# Substitutions in an antibody Fv against UPF0225 protein BIY45_12090

An arginine on one strand of the target stood out in this site, its charge met by acidic antibody side chains while an aromatic ring lay against it. The target was UPF0225 protein BIY45_12090 from Pseudomonadota, and the binder was an antibody Fv. Nothing was measured: all structures and outcomes here were computed predictions.

Target sequence: MSPSDPCPCGLPHPYAACCGRFHAGEAAPDAEALMRSRYSAYVKQLPEYLLASWHPDTRPETLSLDEPAGQRTRWLGLTVHEHSKGDPDHAQVRFTARYRIGGGSAVKMQEHSRFVRLDGRWFYLDAFP

Starting design: VH: QVQLQESGAGLVKPSETLSLTCGVAGGSISYNTWSWIRQPPGKGLEWIGEIDYEGETNYNPSLKSRVTISVDTSKSQFSLKLSSVTAADTAVYYCARGQIIRGAGRTLRYWGQGTLVTVSS VL: DIQMTQSPSILSASVGDRVTITCRASQSIGLALAWYQQKPGKAPTLVIYDAFRLLSGVPSRFSGTESGTEFTLTISSLQPDDFATYYCQQSNSGPYTFGQGTKLEIK

Backbone model:
């Protein structure tokens, strides 16, 4: 994939100038930027980035994005509906991700995610019940 | 590793309140979602409900009128109260921690050992 | 409520067999489907999440599939440790219902 390709997150920027910055080590400036970068990391299959941006108390021990032949994920898009803050170190993002597995029907995943900032860096916590 | 342990009375009289506590060790209770599940002897699993660290709850509608789940972060515990119990509430009760591993849903990654609660006069 | 219907209720098999357990959701749940293994007197343990993804440490002989509202758990070459009861659970919308279980017994 070329660095000039559009960013998977849906913002009108090349990947290298968008989520690619955060994947290379730059801190995301807010929870929405982090959430978009995590979506892009699923698209680009970057499990190390996903674990590193996950709060230590909620992250899985390991994460594999490997997919069996014929069961590959095709990401169809991301829509961010709302980005809100309660205080400077806590934030929420509500979004819909769409994808398809193999030749299956499109699936919508809706999530209301929570994020926390620790020592100047944002981390994914979890989703509301 | 995260460890969960149920505690509470193993015998409860009909019409009274079943009360259980789940202690959490080896991880923070300040975040995550915490669940209760039950299994009548010889039968399948029934999801009771969940609570997150902010106190937001989601209960099984079949039990909602009788169920209260609460969290006490200072004691690293969460609890289940089930009011007006009958013999049908006899079951092994499990506490569990929900885990989002990928954004498709919450799984029950860590479980307690379970505790049998018998409802009998 | 979303009903999860497992089949078969009891499955008899021998070591080395390939076995498949099916779970059908009463409506779309996307990929929000997990499989649990439970041995007598023990708590359930997570085997598969997100319909087809193995939890770290689960043997590669386990696999899952999704086709619409039908989900499968397959064990490609059954081992003695695999005889247990298996449950599916959906977590797309509350209540997060379980299937009724499939007891996998030695033949």
């Amino acid at each position: 994939m070329s660095p000039s390709d559009p960013c998977p997150c849906g913002l009108p920027h090349p990947y290298a100038a968008c989520c690619g910055r955060f994947h290379a080590g730059e801190a995301a400036p807010d929870a929405e930027a982090l959430m978009r970068s995590r979506y892009s990391a699923y698209v680009k299959q970057l499990p190390e980035y996903l674990l590193a941006s996950w709060h230590p108390d909620t992250r899985p021990e390991t994460l594999s994005l490997d997919e069996p032949a014929g069961q590959r994920t095709r990401w169809l898009g991301l829509t961010v509906h709302e980005h809100s803050k309660g205080d400077p170190d806590h934030a929420q993002v509500r979004f819909t991700a769409r994808y398809r597995i193999g030749g299956g029907s499109a699936v919508k995943m809706q999530e209301h995610s929570r994020f926390v900032r620790l020592d100047g860096r944002w981390f994914y916590l979890d989703a509301f019940p | 590793q995260v460890q969960l342990q149920e505690s509470g009375a193993g015998l409860v009289k009909p019409s009274e309140t079943l009360s259980l506590t789940c202690g959490v060790a080896g991880g923070s209770i300040s975040y995550n979602t915490w669940s209760w599940i039950r299994q009548p002897p010889g039968k399948g699993l029934e999801w009771i409900g969940e609570i997150d660290y902010e106190g937001e709850t989601n209960y099984n509608p079949s039990l909602k009128s009788r169920v209260t789940i609460s969290v006490d972060t200072s004691k690293s515990q969460f609890s289940l109260k089930l009011s007006s119990v009958t013999a049908a509430d006899t079951a092994v009760y499990y506490c569990a921690r929900g885990q989002i591993i990928r954004g498709a849903g919450r799984t029950l990654r860590y479980w307690g050992q379970g505790t049998l609660v018998t409802v009998s006069s | 409520d979303i009903q999860m219907t497992q089949s078969p209720s009891i499955l008899s098999a021998s070591v080395g067999d390939r076995v498949t357990i099916t779970c059908r959701a009463s409506q779309s749940i996307g990929l929000a489907l997990a499989w649990y293994q439970q041995k007598p007197g023990k708590a359930p343990t997570l085997v598969i999440y997100d319909a087809f993804r193995l939890l770290s440490g689960v043997p590669s002989r386990f696999s899952g599939t999704e086709s619409g509202t039908e989900f499968t758990l397959t064990i490609s070459s059954l081992q003695p440790d695999d005889f247990a009861t298996y449950y599916c659970q959906q977590s797309n919308s509350g209540p997060y219902t379980f299937g009724q279980g499939t007891k996998l017994e030695i033949k």

Numbering runs sequentially along each chain, not by an antibody scheme, and binder residues are marked heavy or light. Each variant was made from and compared with the reference, the best design up to that point.

## 1. Heavy position 106

Methionine went in place of heavy Arg106, a CDR-H3 residue that hydrogen-bonded to the backbone of target Ala127. By the model's reckoning, this variant was a much weaker binder than the starting design, which remained the reference. No reliable complex emerged. Methionine keeps much of arginine's length, so the missing charge or polar tip may have mattered.

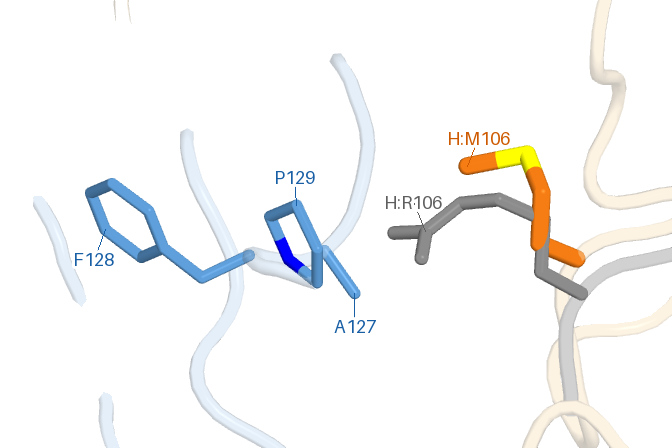
Methionine (orange) in place of heavy Arg106 (gray), with target Ala127, Phe128 and Pro129 (blue). Only one of the repeated predictions is pictured each time, with dashes for its possible hydrogen bonds; the discussion ignores those that don't recur across predictions.

## 2. Heavy positions 101 and 102

This variant had leucine in place of heavy Ile101, which rested on target Pro60, and isoleucine in place of heavy Arg102, which lay against target Tyr42 and Trp75. Relative to the reference, the pair seemed to strongly disfavor the modelled complex and was dropped. The Fv could not be placed with confidence, and neither substitution could be blamed individually.

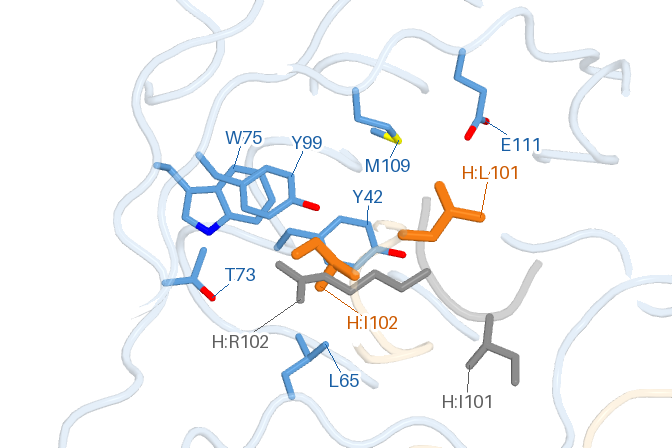
Leucine and isoleucine in place of heavy Ile101 and Arg102, near target Tyr42, Leu65 and Trp75.

## 3. Heavy position 102

Isoleucine alone went in place of heavy Arg102, the neighbor of target Tyr42 and Trp75. The predicted outcome was a loss of binding, so arginine stayed. Isoleucine still met Tyr42 but no longer Trp75, suggesting that a short, branched side chain could not span these target rings.

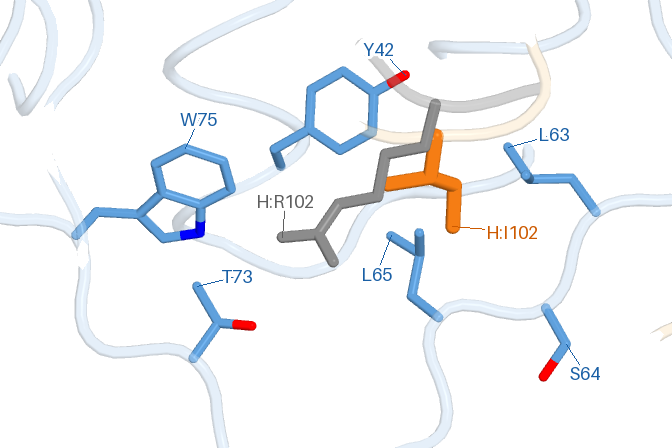
Isoleucine in place of heavy Arg102, near target Tyr42, Leu65 and Trp75.

## 4. Heavy position 109

Phenylalanine went in place of heavy Arg109, which formed a salt bridge with Glu61 in a target loop. The model judged this variant a weaker binder, and it was set aside. The ring found no lasting partner. Although the heavy Ile101 backbone gained a hydrogen bond to target Tyr42, heavy Glu50 left target Pro129 and heavy Ile100 left target Asp126. The lost charge pairing probably contributed.

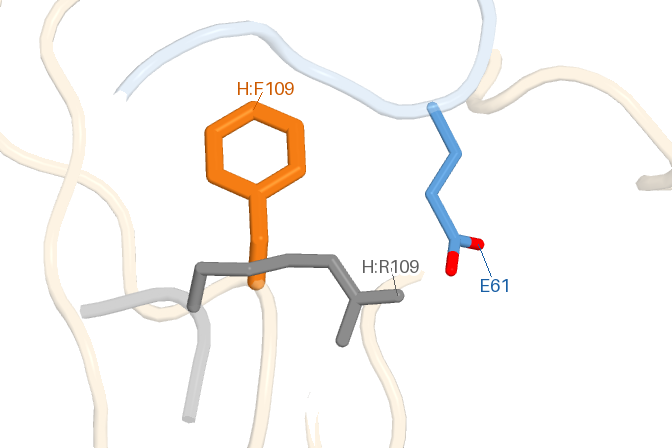
Phenylalanine in place of heavy Arg109, with target Glu61.

## 5. Heavy position 109 and light position 31

Serine went in place of heavy Arg109, the partner of target Glu61, and asparagine in place of light Leu31, which touched target Tyr99 and Ile101. Together they appeared to disfavor complex formation in the prediction, and neither was kept. Serine made no stable contact, while asparagine lay against target Tyr99 and hydrogen-bonded to it but lost target Ile101. Either the missing salt bridge or the reduced nonpolar contact could have been responsible.

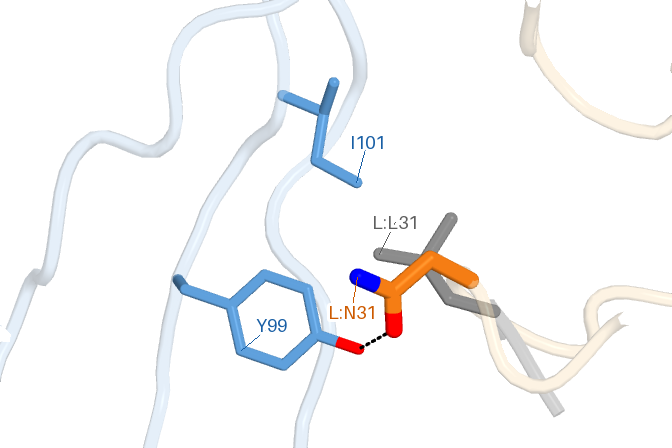
Asparagine in place of light Leu31, with target Tyr99 and Ile101.

## 6. Light position 56

Arginine went in place of light Ser56, a CDR-L2 residue hydrogen-bonded to target Thr62. The computed outcome was a large loss of binding, and serine was retained. There was no trustworthy pose to inspect, but a long, charged side chain may not have fitted where a small hydroxyl met the target loop.

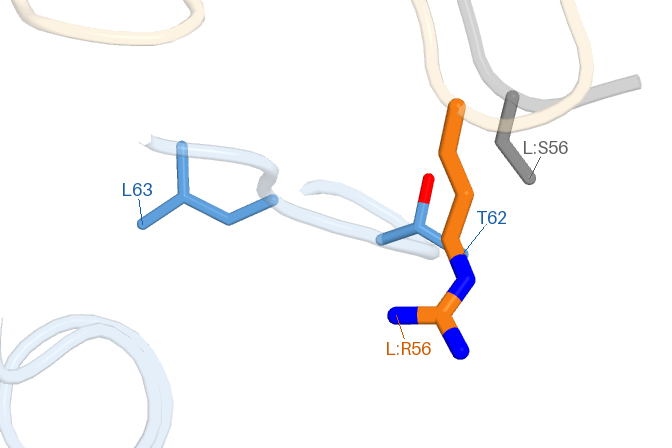
Arginine in place of light Ser56, with target Thr62 and Leu63.

## 7. Heavy position 110

Glutamate went in place of heavy Tyr110, which hydrogen-bonded to target Glu61. By the model's estimate, the variant bound more weakly, leaving the reference unchanged. The new glutamate did not engage the target, and the salt bridge from heavy Arg109 to target Glu61 also disappeared. Repulsion between the acids plausibly outweighed new hydrogen bonds elsewhere, to target Arg59 and Thr73.

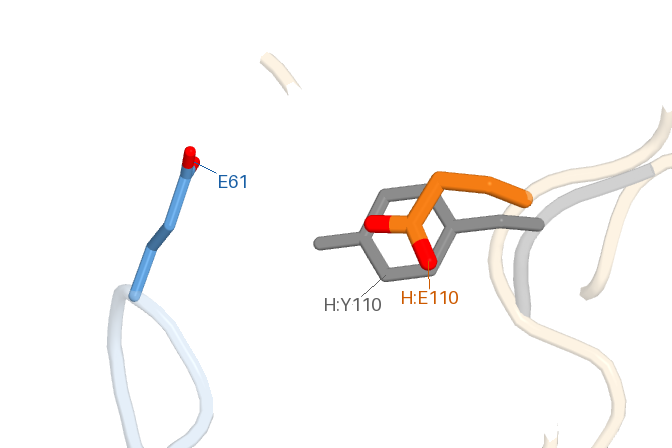
Glutamate in place of heavy Tyr110, with target Glu61.

## 8. Heavy position 102

Tyrosine went in place of heavy Arg102, which leaned on target Tyr42 and Trp75. Relative to the reference, the substitution seemed to favor the modelled complex, and this variant became the reference. Tyrosine kept those contacts, added target Leu65 and hydrogen-bonded through its backbone to target Tyr42. Light Phe52 also picked up target Gln71. A broad ring probably filled this aromatic and aliphatic patch better than charged arginine or the smaller isoleucine.

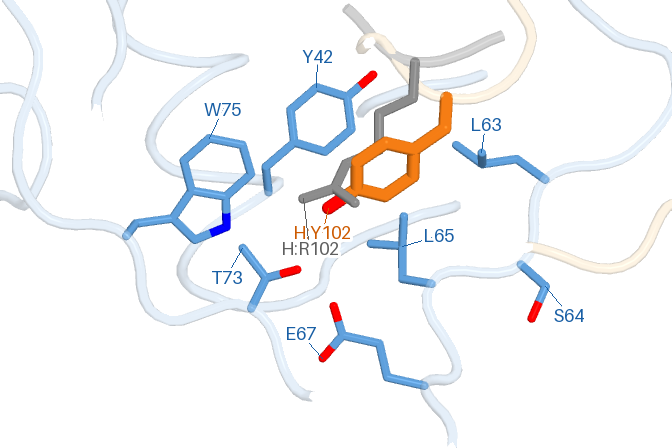
Tyrosine in place of heavy Arg102, near target Tyr42, Leu65 and Trp75.

## 9. Heavy position 98

Isoleucine went in place of heavy Gly98, which had no regular contact with the target. The predicted outcome was a gain in binding, and the substitution joined heavy Tyr102 in the reference.

Isoleucine did not engage the target either, but contacts shifted along CDR-H3. The backbone hydrogen bond to target Tyr42 passed from heavy Tyr102 to heavy Gly103, and heavy Ala104 met target Glu111. Heavy Arg106 gave up its bond to target Ala127 and settled against target Pro129, which heavy Glu50 released. Replacing a flexible glycine may have helped indirectly by shaping the loop.

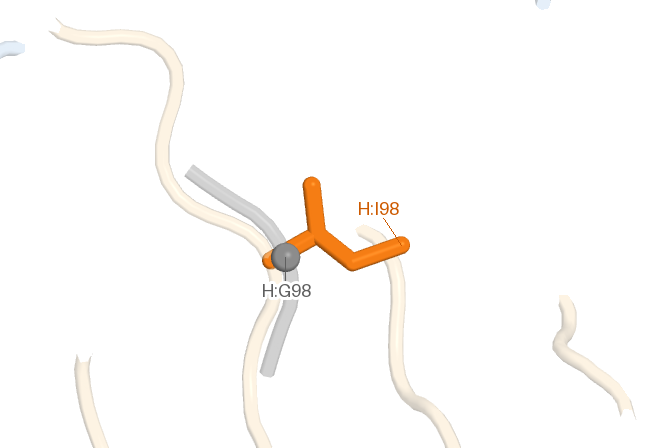
Isoleucine in place of heavy Gly98, with no target residue near enough to draw.

## 10. Heavy positions 101 and 109

Serine went in place of heavy Ile101, which sat on target Pro60, and histidine in place of heavy Arg109, which by now only grazed target Glu61. The model rated this variant a far weaker binder, and it was discarded. No dependable pose was found. Losing the nonpolar cover on the proline was a plausible cause, although the substitutions were not tested separately.

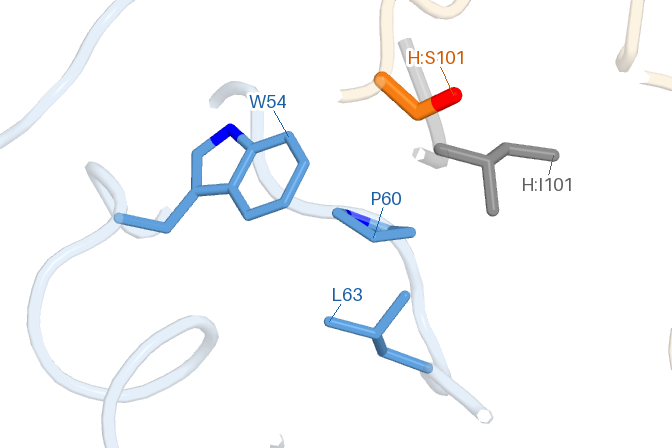
Serine in place of heavy Ile101, overlaid on the reference pose with target Trp54, Pro60 and Leu63.

## 11. Heavy position 53

Phenylalanine went in place of heavy Tyr53, the CDR-H2 ring against target Arg114 and Leu125. In the prediction, this seemed to strongly disfavor complex formation, so the reference stood. The model settled on no convincing arrangement. Only a hydroxyl had been removed, and the earlier contacts did not explain so large an effect.

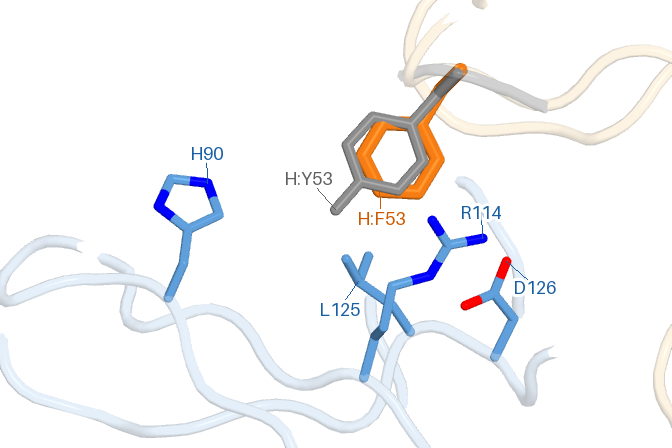
Phenylalanine in place of heavy Tyr53, overlaid on the reference pose with target His90, Arg114, Leu125 and Asp126.

## 12. Heavy positions 28 and 32

Histidine went in place of heavy Ser28, which touched and hydrogen-bonded to target Asp57, and arginine in place of heavy Asn32, which bonded to that aspartate's backbone. The computed outcome was a large loss of binding, and both were dropped. The placement of the Fv was uncertain. One or both larger side chains may have crowded a close polar fit with CDR-H1.

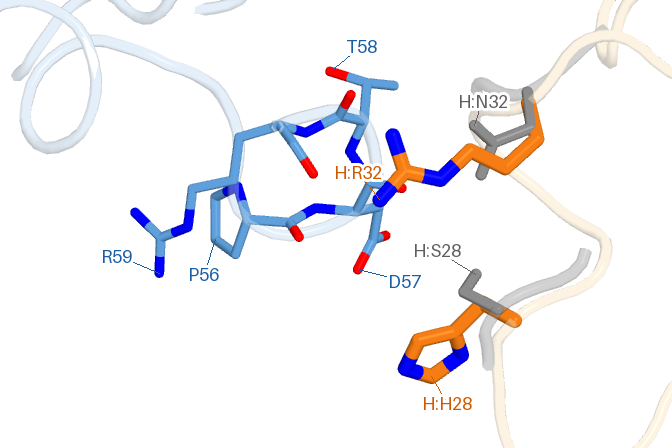
Histidine and arginine in place of heavy Ser28 and Asn32, overlaid on the reference pose with target Pro56, Asp57, Thr58 and Arg59.

## 13. Light position 52

Lysine went in place of light Phe52, which nestled against target Pro68, Gln71 and Ile101. By the model's reckoning, this was a much weaker binder, and phenylalanine stayed. No credible complex was obtained, but a flexible, charged side chain was probably a poor substitute for a ring on this largely nonpolar surface.

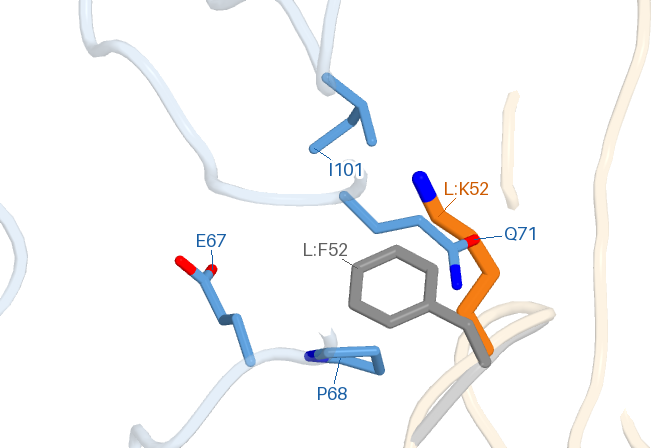
Lysine in place of light Phe52, overlaid on the reference pose with target Glu67, Pro68, Gln71 and Ile101.

## 14. Heavy positions 53 and 56

Phenylalanine went in place of heavy Tyr53, beside target Arg114 and Leu125, together with isoleucine in place of heavy Glu56, which had no persistent target contact. Relative to the reference, the pair seemed to favor the predicted complex, and both were carried forward.

Phenylalanine kept the tyrosine's contacts, while isoleucine only brushed target Phe128. Light Leu31 lost target Tyr99, and the light Gly64 backbone lost a hydrogen bond to target Gln71. Since phenylalanine alone had fared badly, isoleucine evidently made the difference in this pairing, perhaps by putting a nonpolar group near Phe128. So faint a contact explained little, however, and isoleucine was never tried alone.

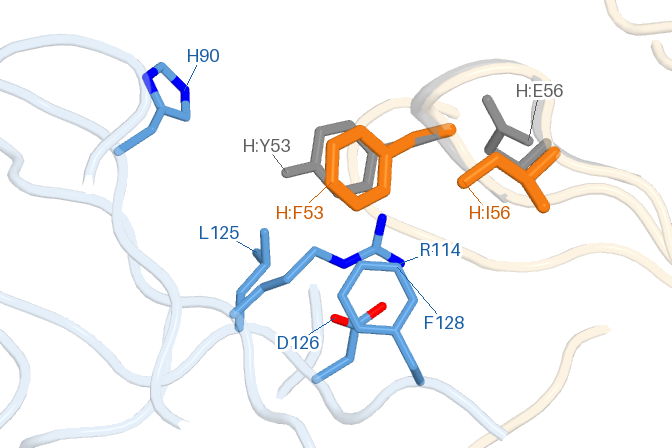
Phenylalanine and isoleucine in place of heavy Tyr53 and Glu56, near target Arg114, Leu125 and Phe128.

## The resulting design and the target's preferences

Variant 14 was the best overall, carrying heavy Phe53, Ile56, Ile98 and Tyr102. It was predicted to bind far better than the start, with a confidently modelled interface.

Final sequence: VH: QVQLQESGAGLVKPSETLSLTCGVAGGSISYNTWSWIRQPPGKGLEWIGEIDFEGITNYNPSLKSRVTISVDTSKSQFSLKLSSVTAADTAVYYCARIQIIYGAGRTLRYWGQGTLVTVSS VL: DIQMTQSPSILSASVGDRVTITCRASQSIGLALAWYQQKPGKAPTLVIYDAFRLLSGVPSRFSGTESGTEFTLTISSLQPDDFATYYCQQSNSGPYTFGQGTKLEIK

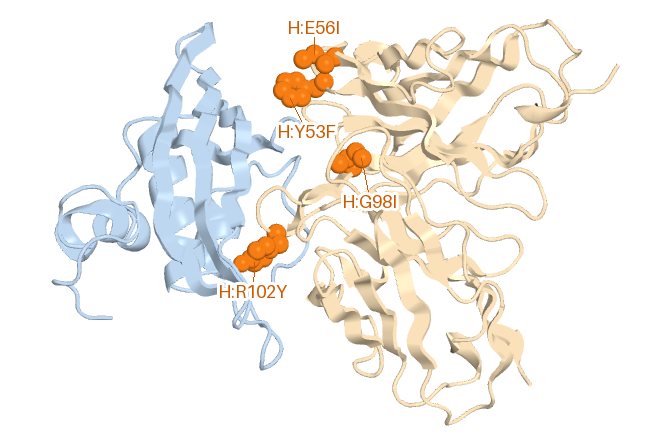
The final complex, with the target pale blue, the binder pale orange and side chains that differ from the start as orange spheres.

In CDR-H3, the predictions favored an aromatic ring at heavy 102 against target Tyr42 and Leu65, and isoleucine over glycine at heavy 98. Nonpolar heavy Ile100 and Ile101 covered target Trp54 and Pro60, respectively. Arginine was preferred at heavy 106, while target Glu61 was best served by a positive charge at heavy 109 and a hydrogen-bond donor at heavy 110.

Around target Arg114, the favored design kept acidic heavy Asp52 and Glu54, neither of which was varied, and a ring at heavy 53, where phenylalanine succeeded only alongside heavy Ile56. Small polar residues suited heavy 28 and 32 at target Asp57, and light 56 at target Thr62. Nonpolar light Leu31 and Phe52 met target Ile101 and Pro68, while light Arg53, also unvaried, paired with target Glu67.

The predictions argued against enlarging those small polar residues, facing target Glu61 with an acid, putting a short branched side chain at heavy 102, or trading the ring at light 52 for a charge.